# Designing an antibody Fv against an Actinomycetota transcriptional regulator

A phenylalanine in a glycine- and tyrosine-rich loop marks this site on a transcriptional regulator from Actinomycetota. The binder is an antibody Fv, with VH and VL each numbered sequentially. All structures and binding effects here are computed, and none is measured.

Target: MVADDLIIGVDDGVVTRAGEPISLSRTEFRLLVELAVSEGRICSREHLLDRVWGYGYFGDSRIVDVHIRRLRTRVEADPANPRYVVTARGLGYRLAI

Starting design: VH: QVQLQQSDAELVKPGASVKISCKASGYTFTSYAMHWAKQKPEQGLEWIGYINPKYGITKYNEKFKGKATLTADKSSSTAYMQLNSLTSEDSAVYFCKRAHSDHWGQGTTLTVSS VL: DIQMTQSPASLSVSVGETVTITCRASENIDYMLAWYQQKQGKSPQLLVYAADALDDGVPSRFSGSGSGTQYSLKINSLQSEDFGSYYCQHIYSEPYTFGGGTRLEIK

Predicted structure:
């Protein structure tokens, strides 16, 4: 899976940006993969919650927003102005490809 | 507005069974799991399990398998927890709680007394 | 099962003091920790989710912190309405276990 110079090795769990490896937590990696397999389509918060955390997740659904912010700190050069993991205002998140 | 209204306190004898209800309103009942928790004053909170009310699929904390049975009635938007073979260790306050948000029932006090 | 060790079990303090409550998980819970406040006779109420994110309407004198196995809830300039019980909970994996609780009492 590729988004410009961000390469996502779904099977081997290796993520690189411009050839440099990026360390992600298990949850951050699963979130990135779900965005990637949606091929630039918008993923709603509820979709991401179900796919990454699960139907029976006990906690608050805002965990999605927190993990998007954490993912940006790992993969974006400037998390405040994201290039890969972008917000679709009022709809959710997507991977820009 | 999401509300979870639980059934009244119960006083029961050892060896009996009890069924605690949790009536949901203010949201689509079948869209979210319903969790249950136990609270004893000196032992704090314990997670019991959840039910998917759409399909009746359950997950249990292993500690409560055989003790608790979770069910749901879609037509009345009500989740139930049955507790079997009651002992004094089952005396507690029991809460229902909706998944994905901080909505709890008011609690149902169960007292098991010989 | 992941064990949650919460301390202290009780604390007697005055209004205006600063309080720290800690939770230690027996294994890494990847920031998936919540803090609840519970008043006597009431259900738990969420204060903090994802270790450090405040629930809506929670005063800024509350803050959560930590990572891995070590987490804390801090209450600055304690107010009279802050007395009650506090619980941590991990939501990393089933079963979702709680800390033993901290009873915060007025001195």
């Amino acid at each position: 899976m590729v988004a410009d110079d961000l390469i996502i090795g779904v099977d081997d769990g290796v993520v690189t940006r411009a050839g440099e490896p990026i360390s992600l937590s298990r949850t951050e990696f699963r979130l990135l993969v779900e965005l990637a397999v949606s091929e630039g389509r918008i993923c709603s918060r509820e979709h991401l919650l179900d796919r990454v955390w699960g139907y029976g997740y006990f906690g608050d659904s805002r965990i999605v927003d927190v993990h998007i912010r954490r993912l940006r700190t790992r993969v974006e050069a400037d998390p405040a102005n994201p290039r890969y993991v972008v917000t679709a205002r009022g709809l959710g998140y997507r991977l820009a490809i | 507005q999401v509300q979870l209204q639980q059934s009244d306190a119960e006083l029961v004898k050892p060896g009996a069974s009890v069924k605690i209800s949790c009536k949901a309103s203010g949201y689509t009942f079948t869209s979210y799991a319903m969790h249950w928790a136990k609270q004893k004053p000196e032992q704090g909170l314990e997670w019991i399990g959840y039910i998917n009310p759409k399909y009746g699929i359950t997950k249990y904390n292993e500690k409560f398998k055989g003790k608790a049975t979770l069910t749901a009635d879609k037509s009345s938007s009500t989740a139930y927890m049955q507790l079997n073979s009651l002992t004094s260790e089952d005396s507690a306050v029991y809460f229902c709680k909706r998944a994905h948000s901080d909505h709890w029932g008011q609690g149902t006090t169960l007292t098991v007394s010989s | 099962d992941i064990q949650m060790t919460q301390s202290p079990a009780s604390l007697s303090v005055s209004v205006g003091e600063t309080v720290t409550i800690t939770c230690r998980a027996s294994e890494n819970i990847d920031y998936m920790l919540a803090w609840y406040q519970q008043k006597q006779g009431k259900s738990p109420q969420l204060l903090v989710y994802a270790a450090d994110a405040l629930d809506d309407g929670v005063p800024s004198r509350f803050s959560g912190s930590g990572s891995g196995t070590q987490y804390s809830l801090k209450i600055n300039s304690l107010q009279s309405e802050d007395f009650g019980s506090y619980y941590c909970q991990h939501i990393y994996s089933e079963p979702y276990t709680f800390g033993g609780g901290t009873r915060l009492e007025i001195k």

That phenylalanine is target Phe58, which both binder chains surround. VH also grips target Tyr55 in the same loop, while VL reaches the helix bearing Arg62, Val66 and Arg70. The starting design is the first running best.

## VH S31T/H35Y and VL D56E

What do VH S31T/H35Y and VL D56E do? Predicted affinity decreases sharply. VH Tyr35 keeps histidine's hydrogen bond to the target Gly56 backbone, but VH Trp47 loses contact with target Phe58, suggesting crowding. VL Glu56 gives up aspartate's salt bridge to target Arg62. VH Thr31, like serine, only grazes the target.

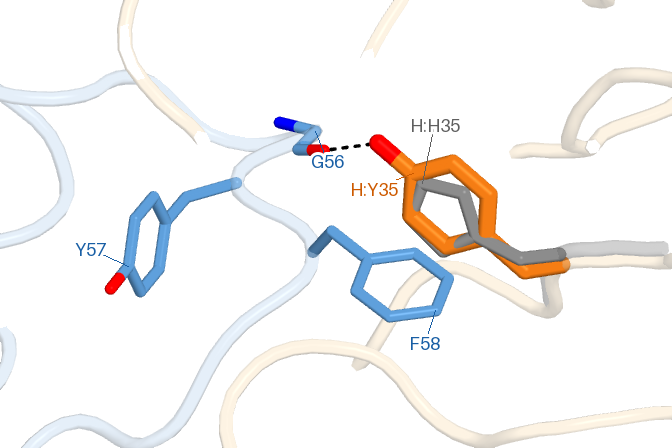
VH H35Y beside target Gly56, Tyr57 and Phe58, with the old side chain gray, the new one orange and target residues blue. Here and below, any dashes link polar atoms that lie close in one sampled model; only those that persist from model to model count as bonds in the text.

## VH H35I/H100L and VL D55Y

How does VH H35I/H100L with VL D55Y fare? It is predicted to bind far more weakly, and no reliable complex emerges. VH His35 and His100 normally hydrogen-bond to the target loop's backbone, which aliphatic side chains cannot do, and tyrosine cannot reproduce VL Asp55's salt bridge to target Arg62. Any of these could matter.

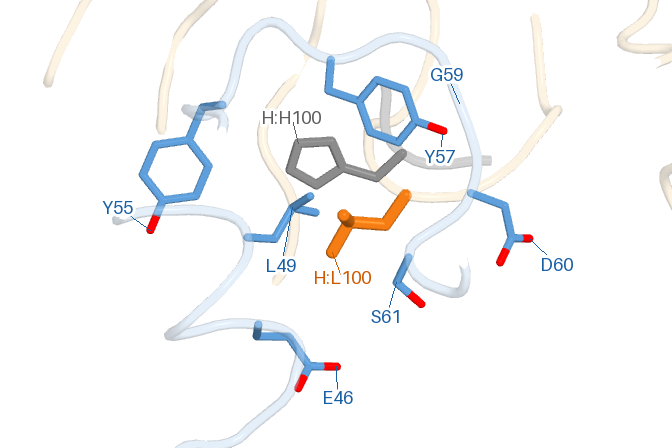
VH H100L with target Leu49, Tyr55, Tyr57 and Ser61.

## VH Y50R and VL A53G/D55L

What follows from VH Y50R with VL A53G/D55L? These mutations are expected to reduce affinity. In CDR-H2, Arg50 touches target Gly56 but loses tyrosine's packing on Tyr55, a plausible cost. VL Leu55 meets target Arg62 without a salt bridge, and VL Gly53 drops a marginal contact with target Val66.

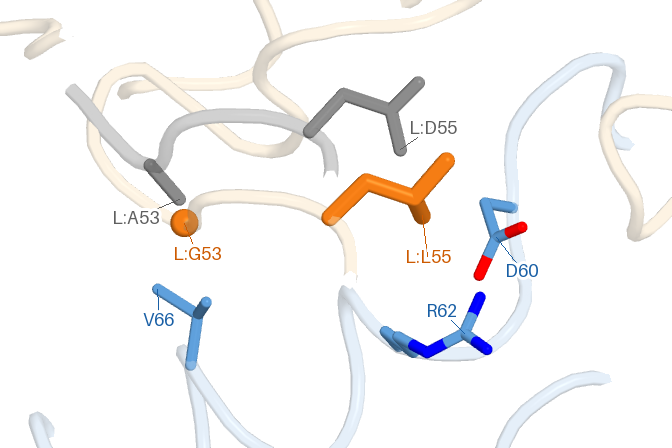
VL A53G/D55L near target Asp60, Arg62 and Val66.

## VH A33I and VL D56E

How does VH A33I combine with VL D56E? The variant is expected to be a weaker binder. In CDR-H1, Ile33 still packs against target Tyr55, but the backbone hydrogen bond disappears, perhaps because the branched side chain shifts the ring. VL Glu56 again fails to pair with target Arg62, despite retaining the charge.

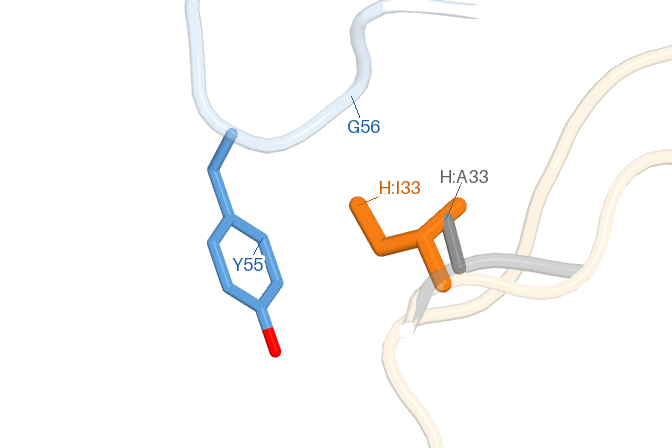
VH A33I beside target Tyr55 and Gly56.

## VH A33E/H35F and VL Y49W

What about VH A33E/H35F with VL Y49W? Predicted affinity falls steeply, and the binding geometry is too uncertain to read. VH Glu33 would put a charge where alanine meets target Tyr55, and VH Phe35 cannot hydrogen-bond to target Gly56. VL Trp49 enlarges a framework residue lying against target Arg62.

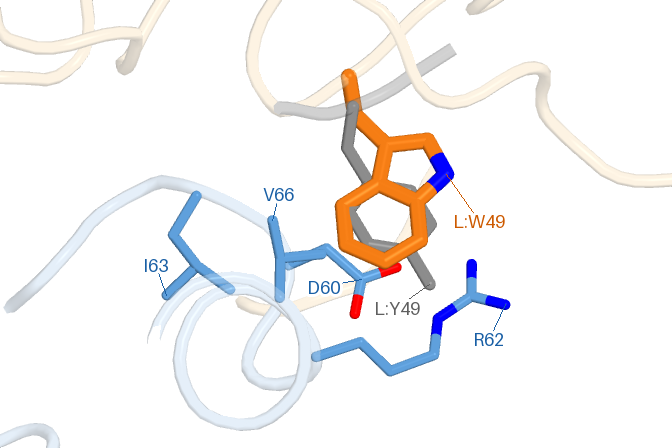
VL Y49W near target Arg62, Ile63 and Val66.

## VH D102N and VL I91L

What happens with VH D102N and VL I91L? Predicted affinity increases, and this variant becomes the running best. The contacts at these positions do not explain why: VL Leu91 packs on target Tyr57 and Phe58 as isoleucine does, and VH residue 102 still only brushes target Asp60. Removing a negative charge near that aspartate may relieve repulsion.

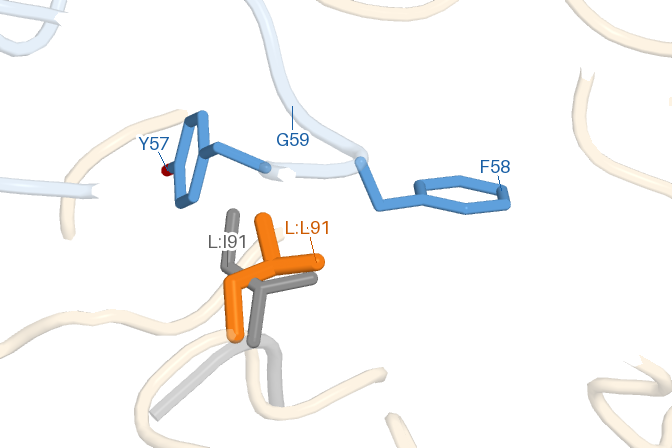
VL I91L beside target Tyr57, Phe58 and Gly59.

## VH A33P/Y50E/S101T

How does VH A33P/Y50E/S101T compare? It is expected to be a much weaker binder. Pro33 lacks a backbone NH and loses the hydrogen bond to target Tyr55, while Glu50 abandons both Tyr55 and Gly56. VH His100 also slips off Tyr55, so that ring's enclosure appears to come apart. Thr101, like serine, makes little contact.

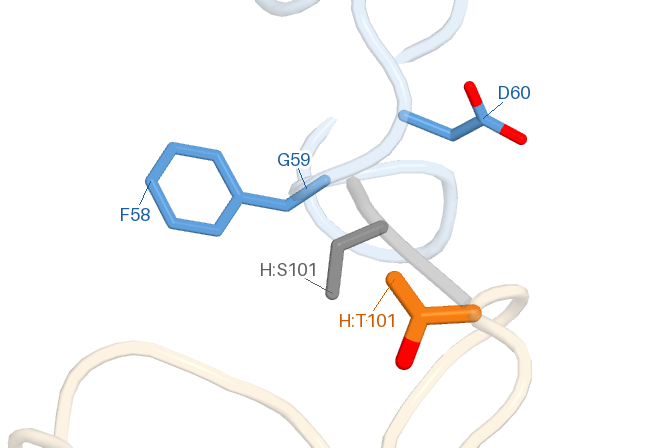
VH S101T near target Phe58, Gly59 and Asp60.

## VL Y31D/Y49W/Y96G

What does VL Y31D/Y49W/Y96G do? The variant is predicted to bind more weakly. Asp31 gains a salt bridge to target Arg70, and Trp49 adds packing on target Ile63. However, Gly96 in CDR-L3 forfeits tyrosine's packing on target Phe58 and its hydrogen bond to the Gly56 backbone, which may outweigh those additions.

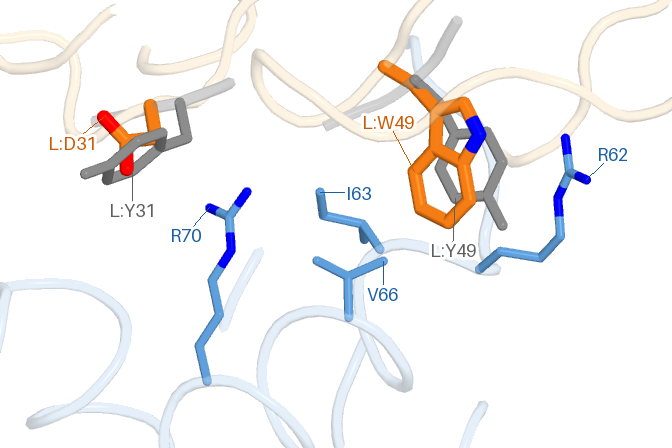
VL Y31D/Y49W with target Arg62, Ile63, Val66 and Arg70.

## VL Q89W/Y96F

What is the effect of VL Q89W/Y96F? Predicted affinity decreases. Both CDR-L3 positions still pack on target Phe58, but Phe96 lacks the hydroxyl that bonds to the target Gly56 backbone. Losing that bond is a cost shared with Gly96, though bulky Trp89 could also contribute.

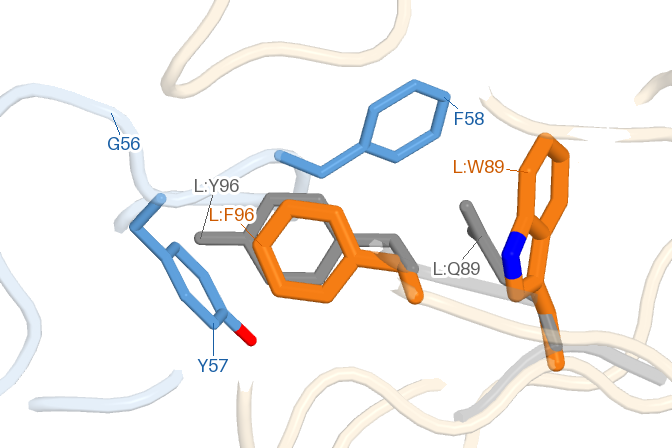
VL Q89W/Y96F around target Gly56, Tyr57 and Phe58.

## VL Y31R/M32L/L91P

Where does VL Y31R/M32L/L91P lead? These mutations are expected to enhance affinity, and they join the running best. Leu32 keeps methionine's contact with target Trp53 and trades Tyr57 for Ile63, while Pro91 keeps Tyr57 and releases Phe58. In CDR-H3, Ser101 and Asn102 gain hydrogen bonds to target Gly59 and Asp60, respectively.

Better seating of the loop may be responsible, although those bonds also appear in the Y31D/Y49W/Y96G variant. VL Arg31 sits near the like-charged target Arg70, so its contacts offer no explanation.

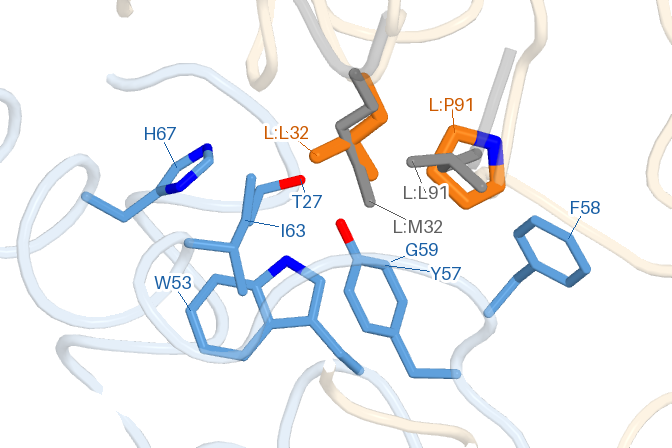
VL M32L/L91P with target Trp53, Tyr57, Phe58 and Ile63.

## VH S31D and VL A53V

What comes of VH S31D with VL A53V? Predicted affinity is essentially unchanged. VH Asp31 remains at the fringe of target Tyr55. VL Val53 packs on target Val66, but VL Ala50 loses that contact, so one hydrophobic contact seems simply to replace another.

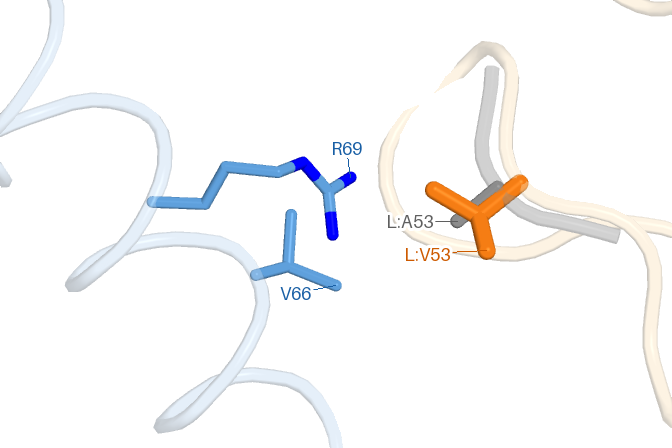
VL A53V near target Val66 and Arg69.

## VL A50Y/D52Q/P91V

How does VL A50Y/D52Q/P91V perform? It is predicted to bind much more weakly. Tyr50 spreads across target Ile63, Val66 and His67, and Val91 reaches Phe58, but neutral Gln52 loses aspartate's salt bridge to target Arg70. CDR-H3 also loses hydrogen bonds to target Tyr57, Gly59 and Asp60, suggesting that added bulk displaces the binder.

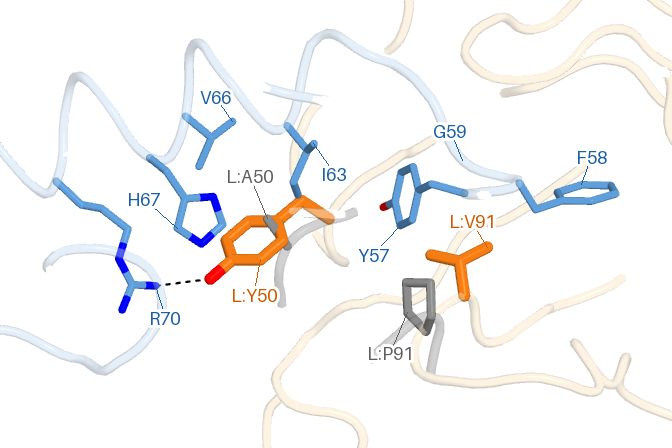
VL A50Y/P91V with target Tyr57, Phe58, Ile63, Val66, His67 and Arg70.

## VH A99I and VL A53W

What do VH A99I and VL A53W bring? The variant is predicted to bind about as tightly as the running best. VH Ile99 adds packing on target Tyr55 and Gly56, and VL Trp53 on target Val66 and Arg69. Meanwhile, VH His100 loses its contacts with target Gly54 and some with Tyr55 and Tyr57, so gains and losses may cancel.

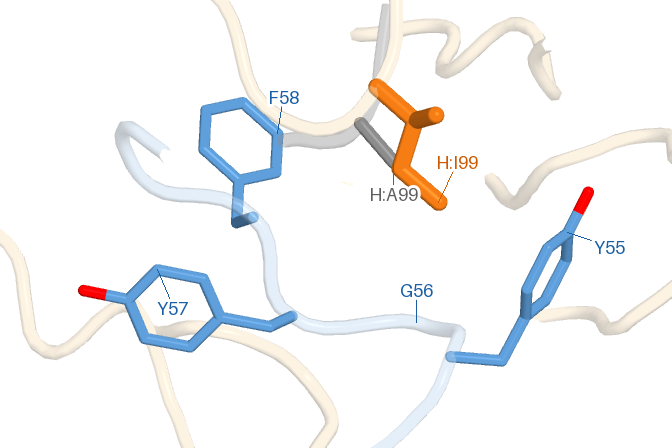
VH A99I beside target Tyr55, Gly56, Tyr57 and Phe58.

## VH N102K and VL Y49F/D52E

How about VH N102K with VL Y49F/D52E? Predicted affinity holds steady. VH Lys102 loses the hydrogen bond to target Asp60 and approaches the like-charged Arg62. VL Phe49 extends tyrosine's packing to target Ile63, possibly compensating, and VL Glu52 preserves the salt bridge to target Arg70.

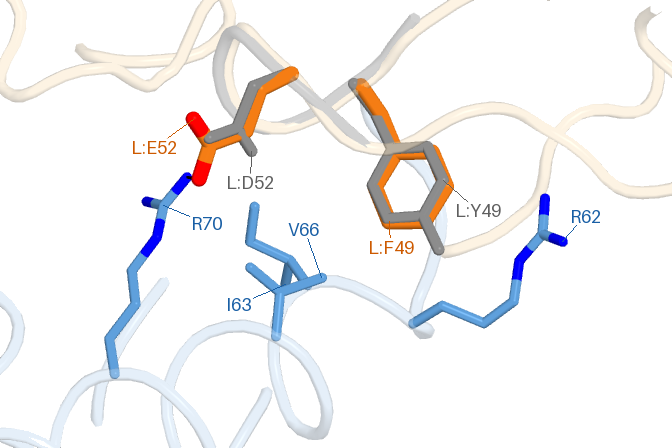
VL Y49F/D52E with target Arg62, Ile63, Val66 and Arg70.

## VH Y32E/I51Y

What does VH Y32E/I51Y change? The pair is expected to reduce affinity. Both original residues only skim target Tyr55, and neither replacement keeps steady contact. The effect looks indirect: VH Ala33 loses its packing and hydrogen bond with Tyr55, and VH Asn52 switches from that residue's side chain to its backbone.

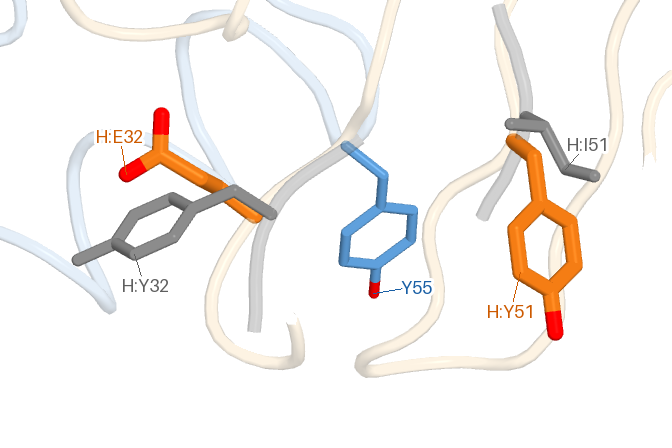
VH Y32E/I51Y near target Tyr55.

## VH S31M and VL P91V

What results from VH S31M with VL P91V? Predicted affinity stays about level. VH Met31 remains peripheral, and VL Val91 gains contact with target Phe58 as VL Phe98 loses it. Valine's tolerance here suggests that A50Y or D52Q drives the earlier drop with VL A50Y/D52Q/P91V.

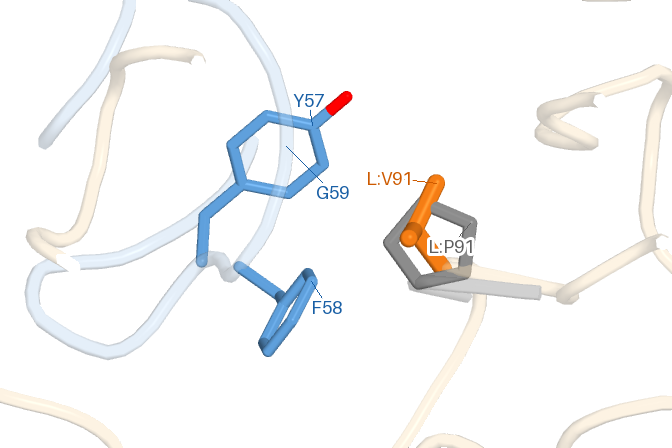
VL P91V beside target Tyr57, Phe58 and Gly59.

## VL D55V/P91E

What is the outcome of VL D55V/P91E? It is expected to be a comparable binder. Val55 gives up the salt bridge to target Arg62, and VH Asn102 leaves target Asp60, while Glu91 adds a hydrogen bond to target Tyr57 that may offset these losses. VL Asp55 therefore appears replaceable, at least in this combination.

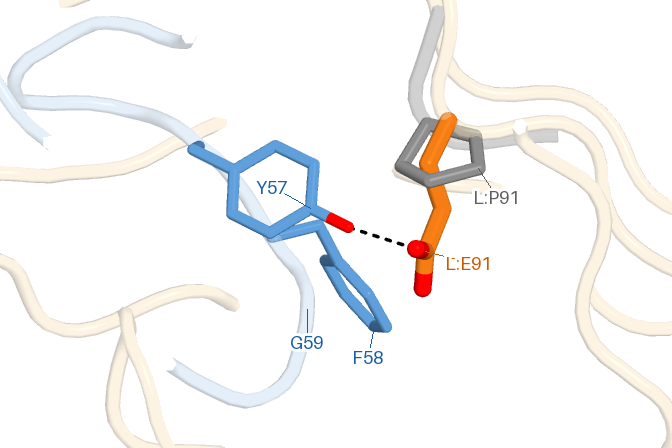
VL P91E beside target Tyr57, Phe58 and Gly59.

## What this target wants

The best design carries VH D102N and VL Y31R/M32L/I91P relative to the start. It is predicted to bind far more tightly, with a confidently modelled interface.

Final design: VH: QVQLQQSDAELVKPGASVKISCKASGYTFTSYAMHWAKQKPEQGLEWIGYINPKYGITKYNEKFKGKATLTADKSSSTAYMQLNSLTSEDSAVYFCKRAHSNHWGQGTTLTVSS VL: DIQMTQSPASLSVSVGETVTITCRASENIDRLLAWYQQKQGKSPQLLVYAADALDDGVPSRFSGSGSGTQYSLKINSLQSEDFGSYYCQHPYSEPYTFGGGTRLEIK

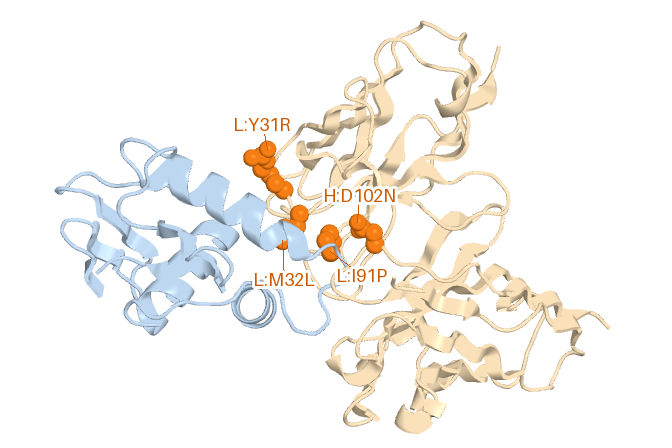
The final complex, with the target pale blue, the binder pale orange and side chains that differ from the start as orange spheres.

The predictions favor a close fit around target Tyr55 and Phe58, with hydrogen bonds to their loop's backbone. Tyr55 is best served by small VH Ala33, aromatic VH Tyr50 and polar VH Asn52. VH His35 and VL Tyr96 each pack on Phe58 while bonding to Gly56, and VH His100 ties down the loop.

Along the target helix, the predictions favor aspartate at VL 56 for Arg62, an acid at VL 52 for Arg70, a small residue at VL 50 and tyrosine or phenylalanine at VL 49. The favored combinations also place leucine at VL 32, against target Trp53 and Ile63, and asparagine at VH 102, beside target Asp60. VH 31 and VL 53 and 91 accept varied side chains.

Because mutations come in groups, these individual preferences are inferences. The predictions argue against enlarging VH 33, replacing VH His35, putting charge at VH 32 or 50, removing the hydroxyl of VL Tyr96, or adding bulk that costs the hydrogen bonds to the target loop.